Q: The target is 5-hydroxyisourate hydrolase, with this sequence: MSSASDISPLSTHVLNTGDGVPAQRMTLSLHRLEPRITVWSLVTVGSTNEDGRCPGLISRDAFTPGMYKMRFETQQYWESLGQSSFYPYVEIIFTITDVDQRLHVPLLISRFSYSTYRGS

The starting design is a 94-residue minibinder: DEREFERRLERLLREIEKAYEAGDDERFLRLFREFLRAFHHHDPGDSFVDAFLEMFSNASSAQAQAIFRSQPEQFLQMLRNLLRRLRERRRRRQ

Predicted complex (target, then binder):
Amino acid sequence: MSSASDISPLSTHVLNTGDGVPAQRMTLSLHRLEPRITVWSLVTVGSTNEDGRCPGLISRDAFTPGMYKMRFETQQYWESLGQSSFYPYVEIIFTITDVDQRLHVPLLISRFSYSTYRGS
Amino acid sequence: DEREFERRLERLLREIEKAYEAGDDERFLRLFREFLRAFHHHDPGDSFVDAFLEMFSNASSAQAQAIFRSQPEQFLQMLRNLLRRLRERRRRRQ
Repeated sequence: MSSASDISPLSTHVLNTGDGVPAQRMTLSLHRLEPRITVWSLVTVGSTNEDGRCPGLISRDAFTPGMYKMRFETQQYWESLGQSSFYPYVEIIFTITDVDQRLHVPLLISRFSYSTYRGS
Repeated sequence: DEREFERRLERLLREIEKAYEAGDDERFLRLFREFLRAFHHHDPGDSFVDAFLEMFSNASSAQAQAIFRSQPEQFLQMLRNLLRRLRERRRRRQ
């Protein structure tokens, strides 16, 4: 359990709702758009832990206004379980204007569907 | 006891399936919440169930209904898998 000073202002939680378990060991990456040249710049690469979370996605100092993309390697996850996925990966793109608020962007997956919503 | 709790969840799941087949979204969501809360009370600290219940606390009733309407089969299968895990834990203790 992280202290408040160590908590990333951006968090995610990947849940395999098809099987009713956290989606552990899923690779994900966070990018921020550099609008001048229209290029996604990598912020972090990580993987989900046994709870389906990925701590330390971004520091408060690095969390600036802009467009971000969180990419989840869902096909690799399902293949590690001996299954297939309709979606080769999932990308969630969002815009940040208020960096003082915590943002939670979870991903609920099955082999044939996914859902997300904006939490706090 | 654990067998009676398991039978309670089995009864809830059958009622949830009936609500789904009838297209009764409000009853489906209500019973779905009841199942998860009962599971959480019996097995607190399950990270998946805790996270899913957090979703309800962070979403309006309309948002929750929209999410469940989009993928009801996925959420039914989720409940079946939770019940299966509970049965497996009981059998391993025997």

How does it sit on the target?

A: All structures and binding outcomes here are computed predictions, not measurements. The binder mainly uses helices 3 and 5. On helix 3, S47 meets target D51, F48 covers target L15, T17, G20, V21 and P22, A51 faces target H13 and L15, and M55 rests against target L108 and Y117. Binder F52, F75 and M78 surround target T17, and binder N81 touches target D19. Binder Q71, Q74 and R85 hydrogen-bond to the target's S113, S110 and G20 backbone, respectively. This design is the template until a variant improves on it.

Q: Which direction does affinity move with M55V?

A: It is predicted to stay about level, so the template is unchanged. Valine is shorter than the methionine that reaches target L108 and Y117, but this variant cannot be placed reliably, so its contacts offer no explanation.

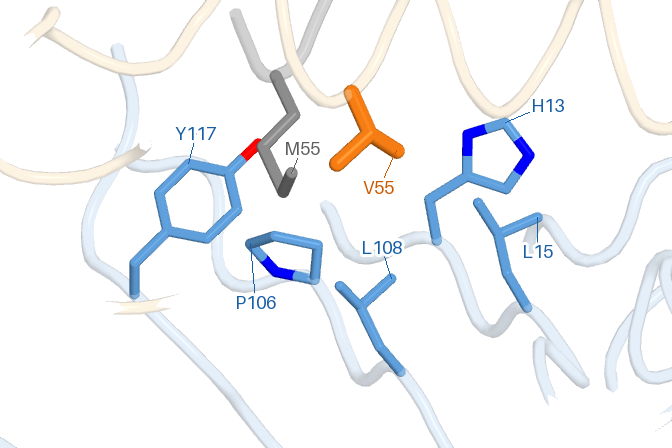
M55V, with the old side chain gray, the new one orange, and target H13, L15, P106, L108 and Y117 blue. Each close-up shows one of several predicted models, with close polar atoms joined by dashes; the text goes by what most predictions agree on, which may be fewer bonds.

Q: Does Q74K make the binder less effective?

A: Yes, it is predicted to bind less well, and Q74 stays. Glutamine hydrogen-bonds to target S110. Lysine adds a charge and cannot accept a hydrogen bond, which may suit that spot poorly, though the variant's position on the target is uncertain.

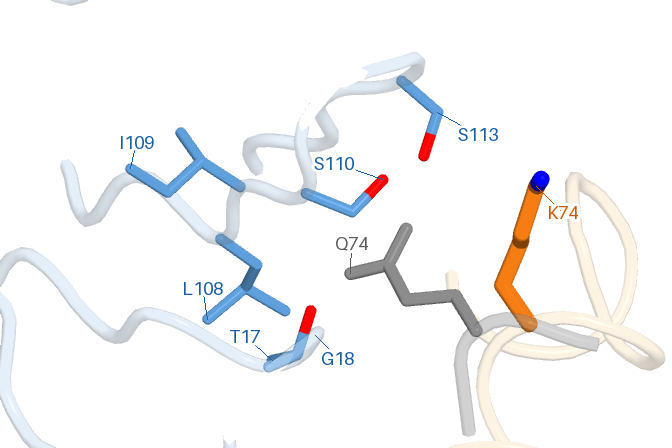
Q74K beside target T17, L108, S110 and S113.

Q: Will A51G let the binder engage the target more strongly?

A: Yes, far more strongly in the prediction, and this becomes the template. Alanine presses against target H13 and L15, whereas glycine only grazes them and Y117. Binder S47 gains a hydrogen bond to the target's D51 backbone, and binder N58 reaches target G119. Glycine usually costs helix stability, but removing the methyl group may let helix 3 settle better against the target.

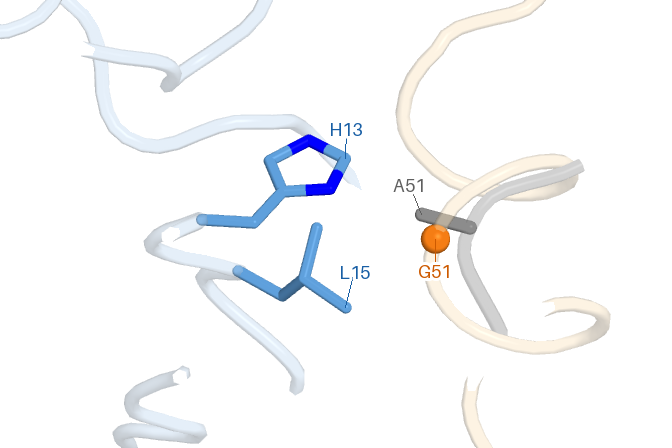
A51G facing target H13 and L15.

Q: Is F48L affinity-enhancing, affinity-reducing or affinity-neutral?

A: Affinity-enhancing, as modelled, so it joins A51G in the template. Phenylalanine spreads over target L15, T17, G20 and V21, while leucine concentrates on G20 and V21. Binder S47 now touches target P22, and binder Q74 regains its hydrogen bond to target S110. A smaller hydrophobic side chain may give these other residues room to engage.

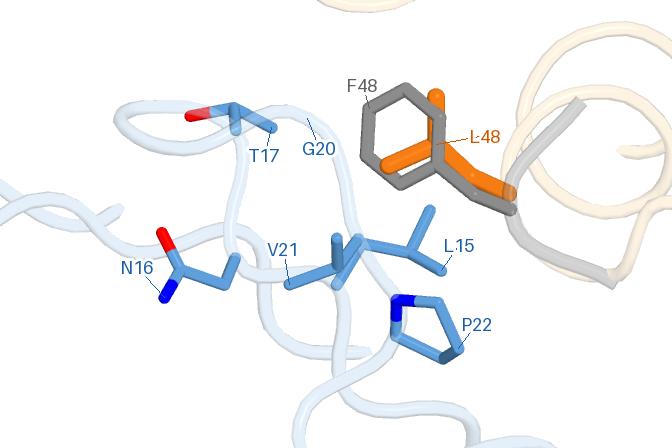
F48L among target L15, T17, G20, V21 and P22.

Q: Which way does affinity go with M55W?

A: Sharply downward in the prediction, so methionine is kept. In the template, M55 lies against target Y117 and makes a backbone hydrogen bond to it. With tryptophan, no dependable binding arrangement emerges; its rigid rings may not fit where the flexible methionine does.

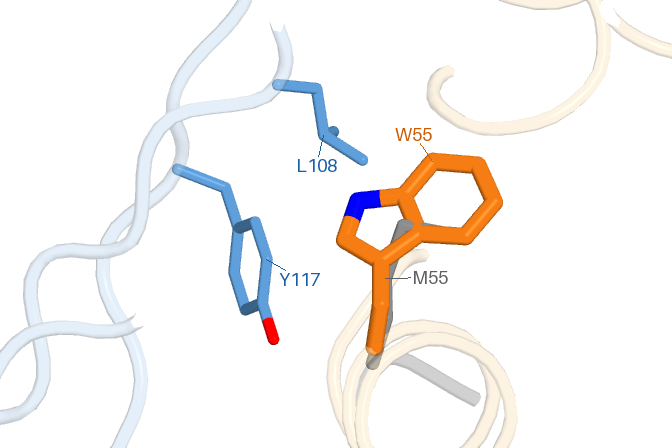
M55W next to target L108 and Y117.

Q: Does A59L leave the binder less effective?

A: No, it is predicted to be more effective, and the change carries forward. This loop residue touches target Y117 both before and after, but leucine offers the ring more hydrophobic surface, a plausible source of the gain. Binder N58 also picks up target Y117 and a hydrogen bond to the S120 backbone, while binder Q74 gains one to target T17.

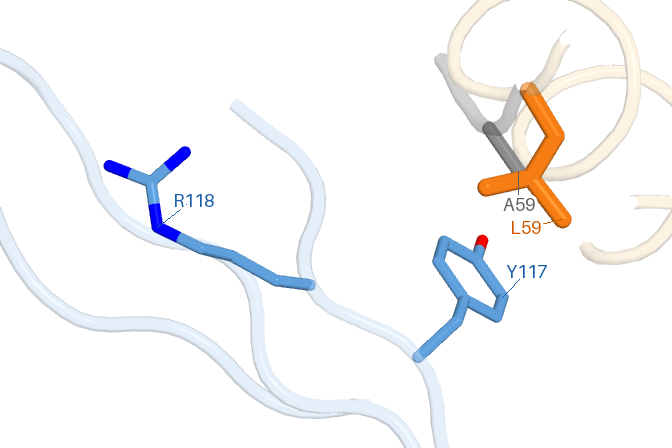
A59L near target Y117 and R118.

Q: Will L59E let it bind more strongly?

A: No, less strongly by prediction, so L59 stays. Unlike leucine, glutamate has no lasting contact with the target, and binder N58 also loses its hold on target Y117. Binder Q63, I67 and Q74 gain contacts with target R118, S115 and S113, respectively, but these apparently do not make up for the lost nonpolar cover on the tyrosine.

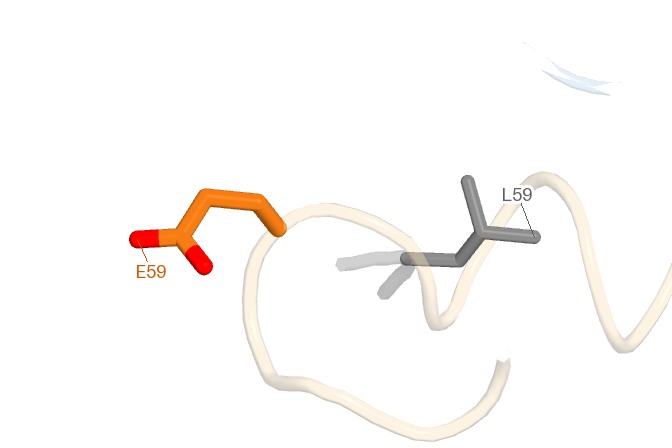
L59E, with the old binder laid onto the new pose and no target residue close enough to draw.

Q: How would you categorise M55V on the present template?

A: Strongly affinity-reducing, as computed, and it is not adopted. Valine keeps methionine's packing and backbone hydrogen bond with target Y117, but binder S47 loses target P22 and binder E54 loses target H104. The branched valine, a poor helix former, may shift helix 3. The same change is roughly neutral in the starting design, perhaps because there is less of a fit to disturb.

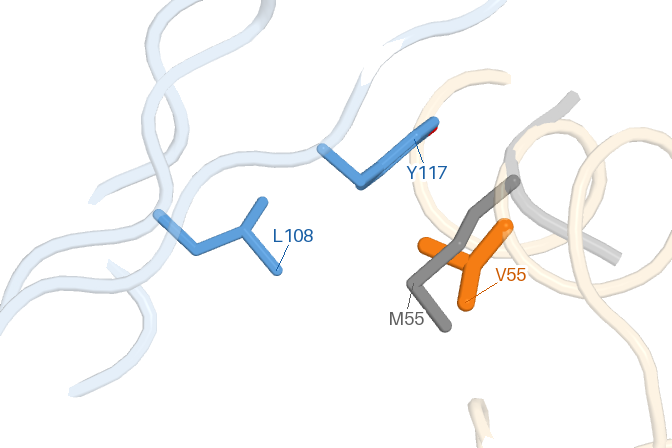
M55V alongside target L108 and Y117.

Q: Where does affinity move with R85L?

A: Predicted affinity moves downward, and the template keeps R85. Arginine reaches from helix 5 to hydrogen-bond with the target's G20 backbone. Leucine's side chain cannot do that and only brushes target G20 and V21, which probably explains the decline. Binder L48 also loses a contact with target L15.

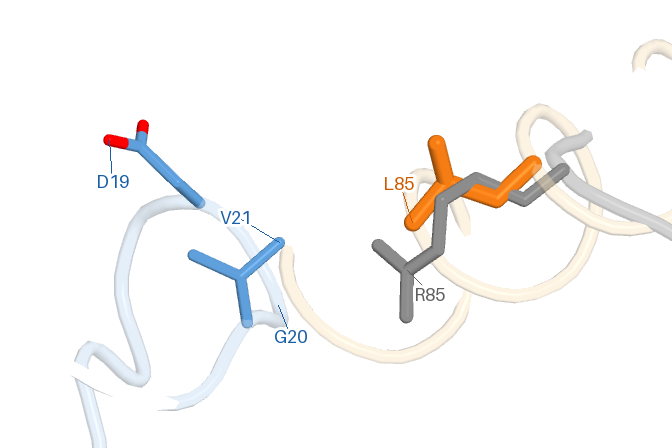
R85L beside target D19, G20 and V21.

Q: Does S47M render the binder less effective?

A: Yes, far less effective in the model, so S47 remains. Serine hydrogen-bonds to target H13 and the D51 backbone while nestling against P22 and D51. Methionine is longer and lacks the hydroxyl, and either difference could explain why the variant finds no convincing placement.

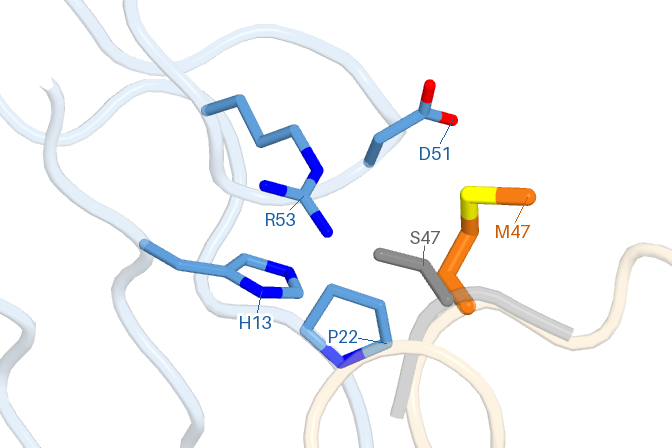
S47M among target H13, P22, D51 and R53.

Q: Will E54A give stronger engagement?

A: No, weaker engagement is expected, and E54 is retained. This helix 3 glutamate forms a salt bridge with target R53 and leans on target H104. Alanine does neither and merely skims target Y117, suggesting that the charge and reach of glutamate are useful here.

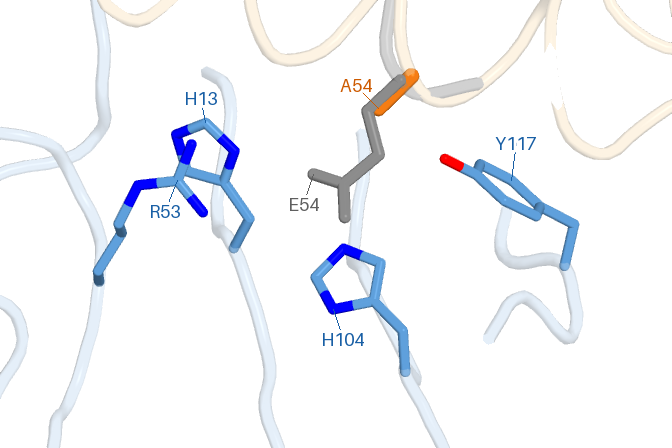
E54A with target H13, R53, H104 and Y117.

Q: Does S47F count as enhancing, reducing or neutral?

A: It greatly reduces predicted affinity, and the template stands. The phenyl ring cannot replace serine's hydrogen bonds to target H13 and D51, and the complex is too uncertain to assign new contacts. Together with S47M, this suggests a tight polar site that resists large hydrophobic groups.

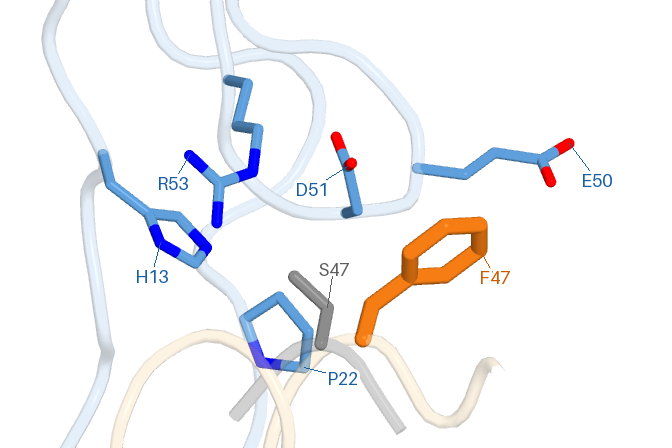
S47F near target H13, P22, E50, D51 and R53.

Q: In which direction does N81A take affinity?

A: Upward, according to the prediction, making this variant the template. Asparagine on helix 5 hydrogen-bonds to the target's D19 backbone, while alanine hardly reaches D19 and G20. Binder Q74 gains packing against target S110, and binder L48 loses target L15. The contacts do not clearly explain the gain; alanine's preference for helices may contribute.

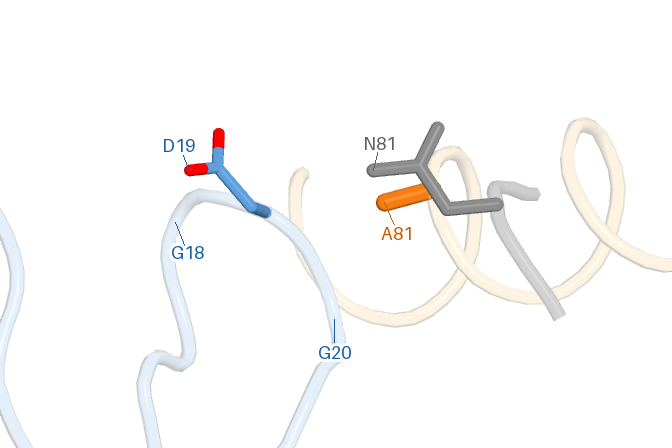
N81A opposite target G18, D19 and G20.

Q: Is the binder less effective with R3E?

A: No, it is predicted to be about equally effective, and R3 stays. Neither arginine nor glutamate at this helix 1 position keeps contact with the target, so the charge reversal probably has little influence on the interface.

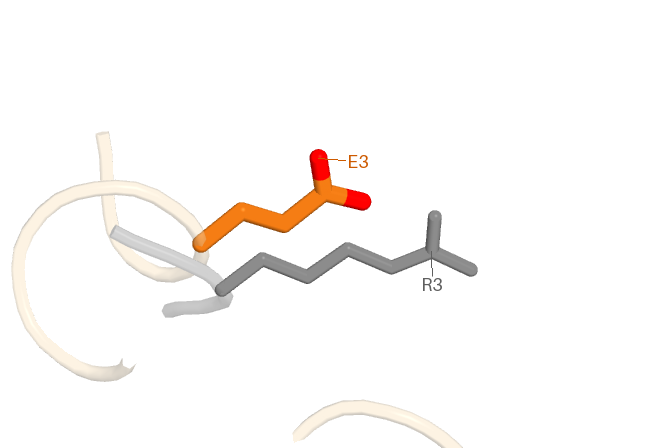
R3E, with no target residue near enough to show.

Q: Will N58D let the binder hold on more strongly?

A: No, about as strongly in the model, so the template keeps N58. Asparagine touches target Y117 and G119 and hydrogen-bonds to the S120 backbone, whereas aspartate retains only G119. The lost contacts may contribute little, or the new charge may offset their loss.

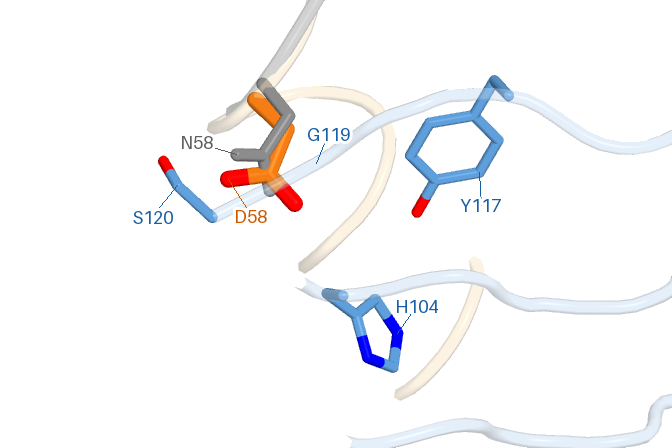
N58D beside target H104, Y117, G119 and S120.

Q: Which category does A64S fall into?

A: Roughly affinity-neutral, as predicted, and it is not carried forward. Alanine at this helix 4 position has no persistent partner on the target, and serine's added hydroxyl finds none either.

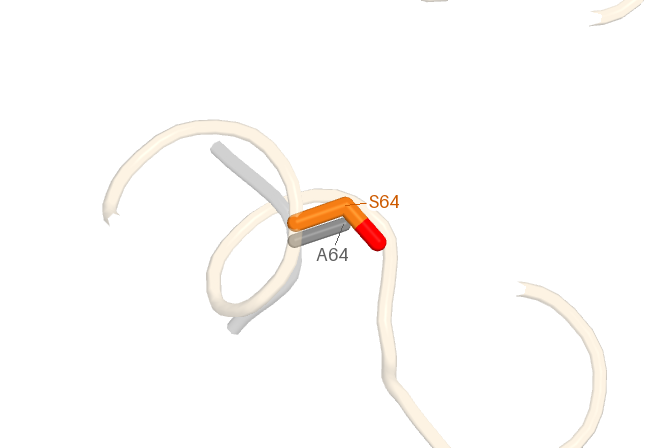
A64S, with no target residue within drawing distance.

Q: Which design is best overall?

A: The one carrying F48L/A51G/A59L/N81A. It is predicted to bind far better than the starting design, and its interface is modelled with confidence.

Its sequence is: DEREFERRLERLLREIEKAYEAGDDERFLRLFREFLRAFHHHDPGDSLVDGFLEMFSNLSSAQAQAIFRSQPEQFLQMLRALLRRLRERRRRRQ

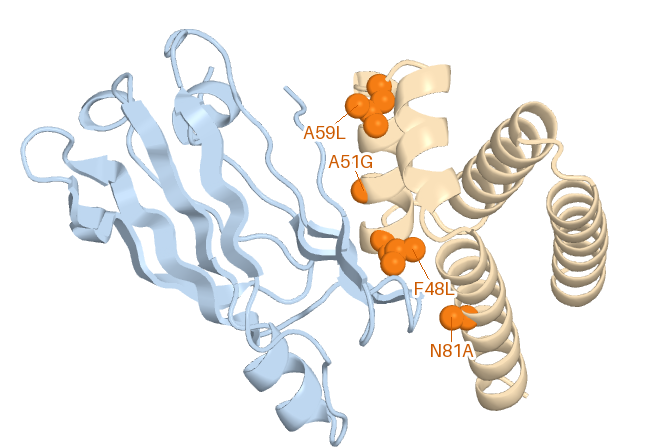
The whole final complex, with the target pale blue, the binder pale orange and the side chains changed by F48L/A51G/A59L/N81A as orange spheres.

Q: What does this target want from a binder?

A: The predictions favor a closely fitting helix 3, with a small hydrogen-bonding serine at binder position 47 for target H13 and D51, leucine over phenylalanine at 48 against target G20 and V21, and glycine over alanine at 51. Binder F52 covers target L15, T17 and L108, and an acidic E54 pairs with target R53. Around target Y117, they favor nonpolar side chains: a flexible methionine at 55 and leucine at 59, with binder I67 alongside.

On helix 5, they favor glutamine at 74, hydrogen-bonding to target T17 and S113, and arginine at 85 for the target's G20 backbone. Binder F75 and M78 add packing against target L108 and T17, respectively. Alanine is preferred at 81, so not every hydrogen bond is worth keeping.

The changes to avoid, by these predictions, are large hydrophobic residues at binder position 47, valine or tryptophan at 55, glutamate at 59, lysine at 74, and removal of the charged side chains at 54 and 85.